Target, UPF0301 protein CML89_05690 from a Rhodobiaceae bacterium: MDKNITFEGSLLIASKSMPDPRFSKSVILLINFSSDGAMGIVLNRPHKINLKDVLKDMNISQISLNANIPIFNGGPVSIDKGFLLHNSEIILEDSIEINGANCFLNSSKDSLSSLCMEEINSGVNLYLGCCGWSPGQLENELKSNDWIISNADTDLIFNGNYNSIWERAIERIGFNINNLSNESGIA

Starting binder, a 68-residue minibinder: MSEEEKERVRERAREAIDELDELRRENPGLDELSYGIMKAILKKAVEDPDEELEAQLEYIRAKIERLR

Predicted starting complex, target first:
């Protein structure tokens, strides 16, 4: 793997050869990737808790946000921390633009409150916890073909069909390959 | 999970809610988003316990002890 390549803002799509069953058919948005390690958020592991229940417990009013979606298990690290992914045009304090994914990361109650008070049709997802990789670990997993790298797409991230994210991401990879060659003899 | 195991998880979850609320009262700097999420998890463990929620409950209790 080329040391100068960064995949921040890309999707890590669990390959069929993924050896860790906890990540079978998982799709991860890569937030940070450097020589110091990596961080990502699992996109397709719904929690039993709906966003509306979290908002109610936090006394957050909502105007236009569809809160009948689950919150998500973003990974096994820092499971006491919430991560907001959103594609709102609202300028929020401490939002971090995820380069290449056309979305923003935030982790504050005030930001969640602000998003809930706006009459906008933006996507907002709340994730509990994240994934972490030690230095060199993700590079080794990529060399082992544990993950397939793909461009992120806000439709994949914020579409309510989270149960099919892996299948849709895999299909996009196959579609891109087929567009490069009409010779595909897919078995 | 047996009904007896479920009731044990419910009891531990109720205890954890009390511990979390006490932690919040004693620590005004506690991250409010984390507090809200942890409380929602614990409430779900009271309502509909399973093995995943039991694991999350135990993680949360350990976190509360560390923050005291």

The site on the target combines hydrophobic side chains (I49, V54, M58, L128) with charged ones (K48, D53, K56, D57, D80, K81, K109). The binder meets it with helices 2 and 3 and the loop between them. All structures and binding outcomes here are computed, not measured. Each mutant is built on the parent sequence, the best design up to that point, and compared with it.

The S34L, K63Q mutant is predicted to bind far less tightly than the parent sequence. In the parent, binder S34 hydrogen bonds to the backbone of target D80, and binder K63 forms a salt bridge with its side chain. Leucine has no hydroxyl and glutamine no charge, so both links to D80 are plausibly lost. The mutant cannot be placed reliably on the target, so its contacts are unknown.

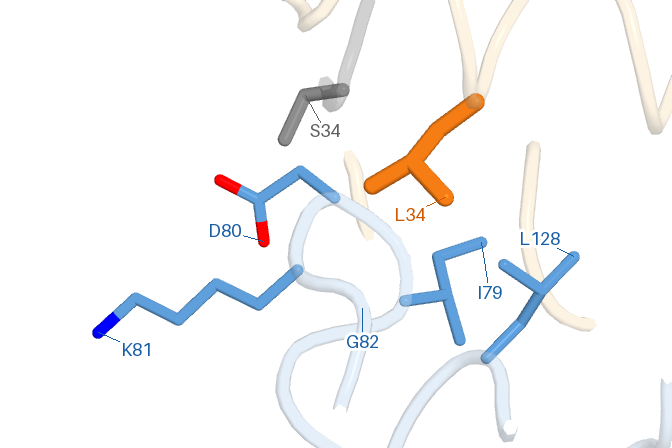
S34L near target D80 and K81, with the old side chain gray, the new one orange and target residues blue. Each close-up shows one of several predicted models, with close polar atoms joined by dashes; the text goes by what most predictions agree on, which may be fewer bonds.

The binder is changed by D48E and K63R, with no net effect predicted on binding. Arginine keeps the salt bridge to target D80, as expected of another long cation. The binder's loop residue 48 gives up its hydrogen bond and salt bridge to target K48, apparently at little cost. Neither change is kept.

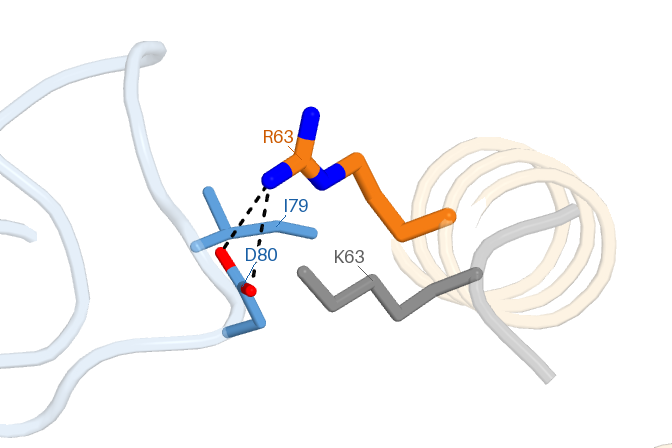
K63R beside target I79 and D80.

The model suggests that D18E with G36A leaves affinity higher than before. Binder G36, in helix 2, only grazes target M58, while alanine's methyl group rests against it. Alanine also suits a helix better than glycine. Position 18, in helix 1, makes no stable contact either way, so G36A is the likelier cause, though it is not tested alone. Both changes enter the parent sequence.

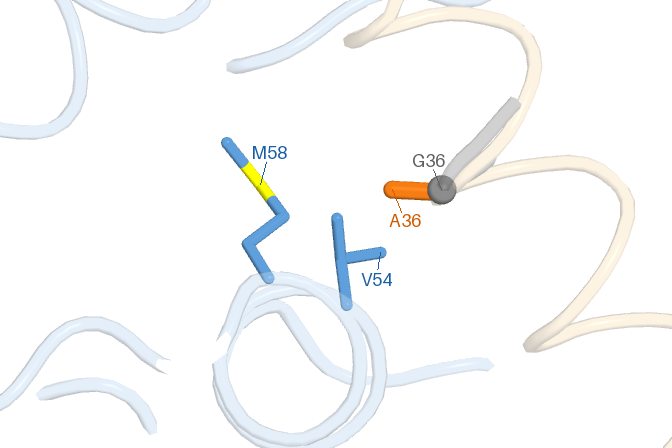
G36A beside target V54 and M58.

Grafting K44F and L53R onto the parent sequence is predicted to loosen its grip. Binder K44 lies against target K48 and I49, whereas phenylalanine lies against I49 and D53, an acid whose charge it cannot balance. Binder R53, in helix 3, gains a hydrogen bond to the backbone of target K48 but brings a positive charge near that lysine. Either change could be responsible, and both are dropped.

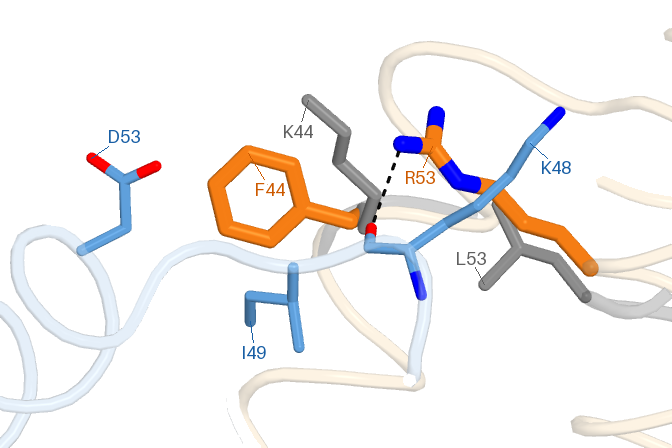
K44F and L53R with target K48, I49 and D53.

D31S and L33M on the binder: predicted binding is about level with the parent sequence. Serine gives loop position 31 new hydrogen bonds to the backbone of target D80, but binder S34 loses its own. Methionine at 33 trades target M58 for G82, S107, S108 and L126. The gains and losses seem to cancel, and the parent stands.

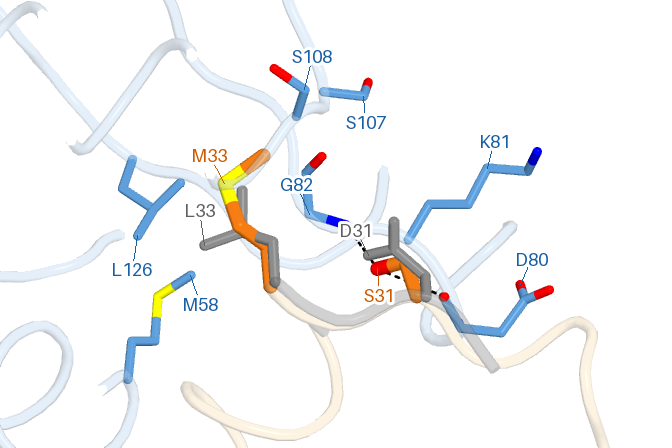
L33M and D31S with target M58, D80, G82, S107, S108 and L126.

For binding to the target, E32M with A36G is predicted to be detrimental. Binder residue 32 moves from target K109 to M58 and loses the charge that complements the lysine. Glycine at 36 again only brushes M58. This supports a role for the alanine methyl, although E32M may share the blame. A36 and E32 stay.

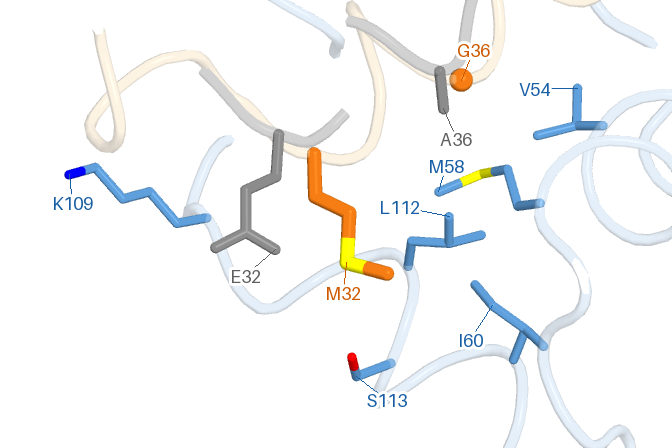
E32M and A36G near target V54, M58 and K109.

The L33I, Y59H mutant is expected to bind about as tightly as the parent sequence. Isoleucine at 33 leaves target M58 for the same patch that methionine reaches. In helix 3, histidine keeps tyrosine's contact with target I79 and adds P76. Both swaps preserve the general character of the side chain, hydrophobic or aromatic, which may explain the tie. Neither is carried forward.

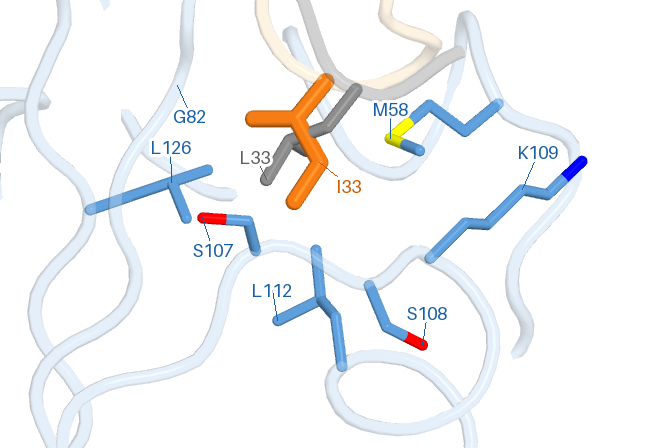
L33I among target M58, G82, S107, S108 and L126.

With A40P and Y59L, the predicted result is no net change in binding. Binder residue 40 shifts from target I49 and D53 to V54 and D57, while leucine at 59 scarcely reaches target I79. Proline usually disturbs a helix, and the contacts do not explain why it is tolerated here. The parent is unchanged.

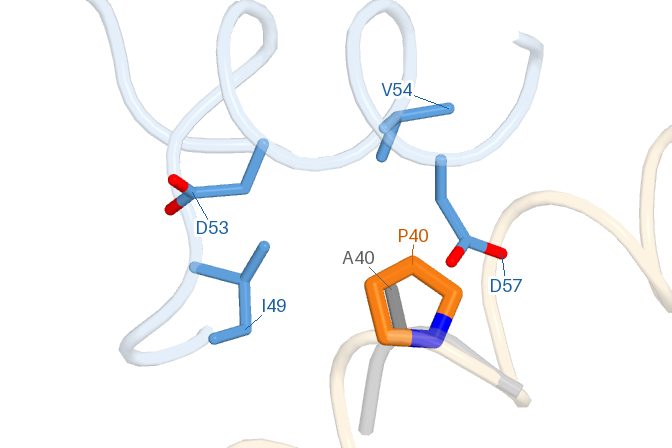
A40P with target I49, D53, V54 and D57.

The model suggests that L33F with I37Q leaves affinity about where it was. Phenylalanine trades target M58 for V54, L112 and L126, so position 33 appears to accommodate varied hydrophobic shapes. Glutamine at 37 keeps isoleucine's contact with target L128 and adds a hydrogen bond to the D80 backbone, perhaps paying for a polar group in hydrophobic surroundings. Neither is adopted.

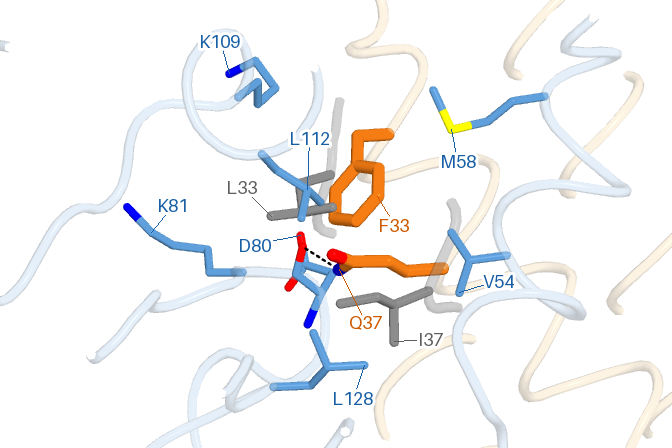
L33F and I37Q with target V54, M58, D80, L112 and L128.

Grafting S34D and Y35F onto the parent sequence is predicted to improve its grip. Binder residue 34 exchanges its hydrogen bond to the target D80 backbone for a salt bridge with K81, despite now sitting near the like charge of D80. Position 35 has no stable contact before or after, while binder A36 and K39 gain contact with target D57. The new salt bridge is a plausible cause, but the changes are not separated. Both are carried forward.

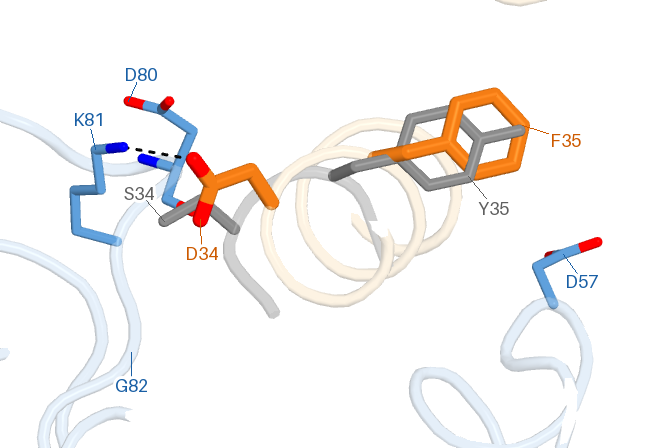
S34D and Y35F with target D57, D80 and K81.

D48E and K63Y on the binder: predicted binding is down against the parent sequence. Tyrosine cannot replace the salt bridge from binder K63 to target D80 and hardly meets that residue. Binder position 48 has little contact to lose, and D48E is tolerated earlier alongside K63R, so the missing cation is the likelier cause. The mutant is set aside.

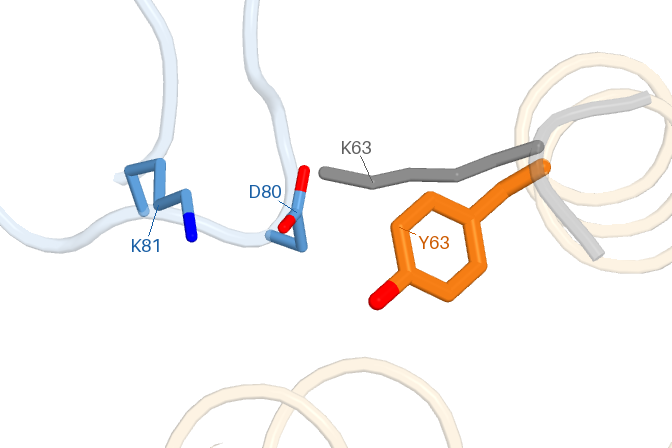
K63Y beside target D80 and K81.

For binding, M38P with K39E is predicted to be unfavorable. Binder K39 forms a salt bridge with target D57, and glutamate puts a like charge there instead. Proline at 38 still touches target D80 but may strain helix 2. Repulsion and strain could both contribute, and neither change is kept.

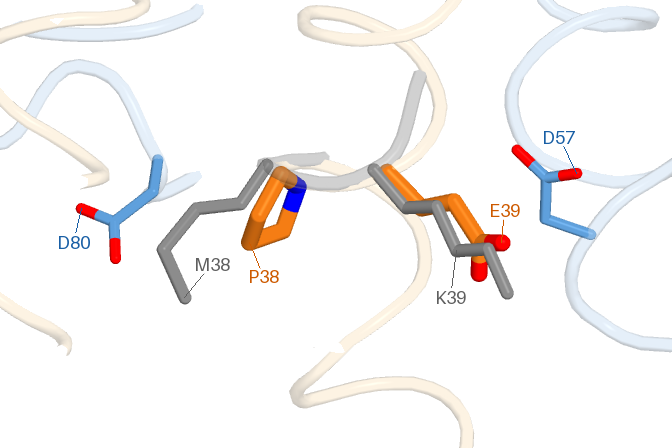
K39E and M38P with target D57 and D80.

The K39R, K43E mutant is predicted to bind more tightly than the parent sequence. In the parent, both binder lysines pair with target D57. Now R39 holds D57 while E43, one turn along helix 2, pairs with target K56. Each also lies near a like charge, but a mixed pair plausibly suits the adjacent K56 and D57 better than two cations do. Both changes join the parent sequence.

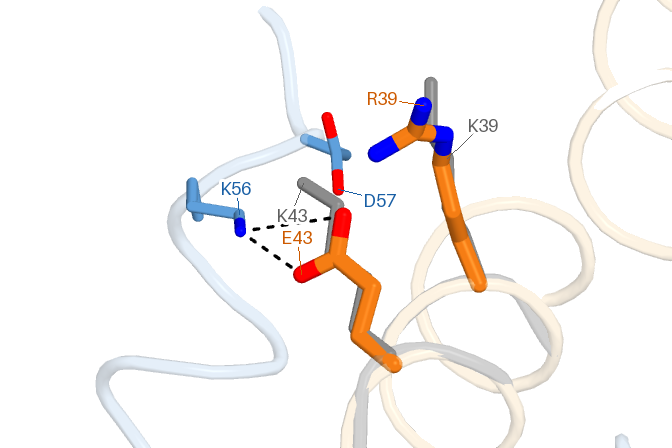
K43E and K39R facing target K56 and D57.

The binder is changed by D34S and K63Q, and the prediction is a large impairment of binding. Serine regains its hydrogen bond to the target D80 backbone but gives up the salt bridge to K81. Glutamine at 63 loses the salt bridge to D80 and lies on target I79, and the binder shifts on the target. Both mutants containing K63Q fare very poorly, though each also alters position 34. D34 and K63 remain.

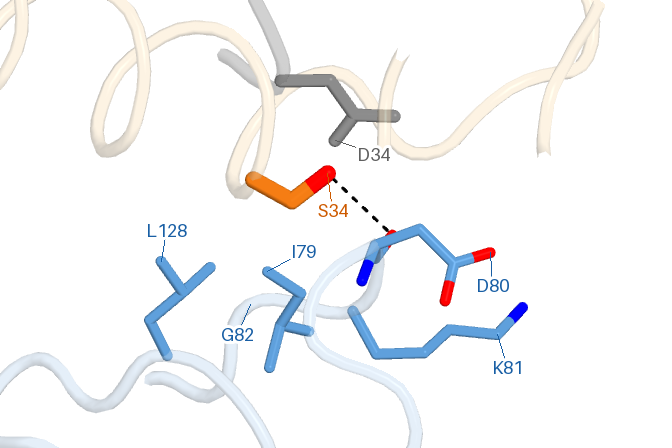
D34S near target D80 and K81.

The model suggests that R24E with E43A leaves affinity lower than before. Alanine at 43 loses the salt bridge to target K56 and makes no lasting contact in its place. Binder position 24, in helix 1, has no stable contact in either form. The lost bridge is the simplest explanation, though R24E also shifts the binder's overall charge. Both changes are discarded.

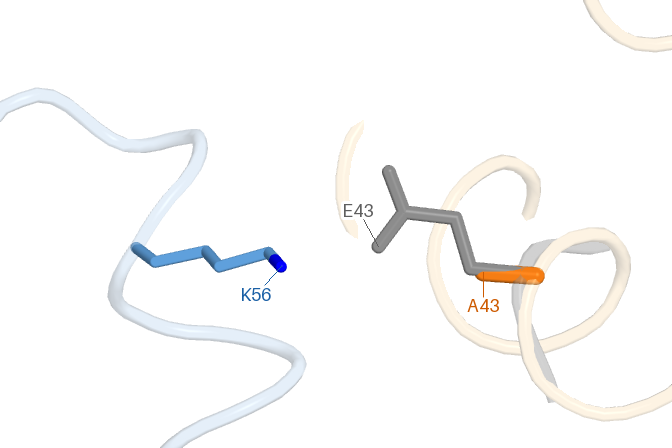
E43A beside target K56.

The best design carries D18E, S34D, Y35F, G36A, K39R and K43E, and is predicted to bind far better than the start, with a confidently modelled interface.

Final binder: MSEEEKERVRERAREAIEELDELRRENPGLDELDFAIMRAILEKAVEDPDEELEAQLEYIRAKIERLR

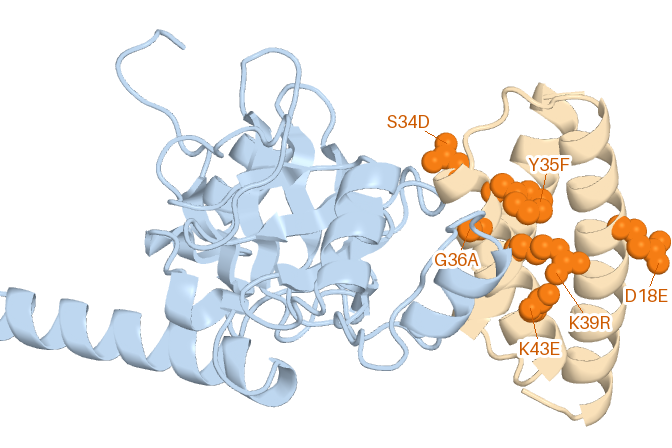
The final complex, with the target pale blue, the binder pale orange and side chains that differ from the start as orange spheres.

The predictions favor a binder whose helix 2 lays hydrophobic side chains on the target and surrounds them with matched charges. Alanine at binder position 36 is favored over glycine against target V54 and M58. Positions 33, 37 and 40 add packing and appear more tolerant, as does 59 against target I79.

Among the charges, the favored pattern is lysine or arginine at binder position 63 for target D80, aspartate at 34 for K81, a cation at 39 for D57 and glutamate at 43 for K56. Binder E32 and K44 complete it by pairing with target K109 and D53. The predictions argue most consistently against an uncharged residue at 63. They also disfavor mutants with an acid at 39, alanine at 43, methionine at 32, proline at 38, or phenylalanine at 44 with arginine at 53, although each of these changes is seen only as part of a pair.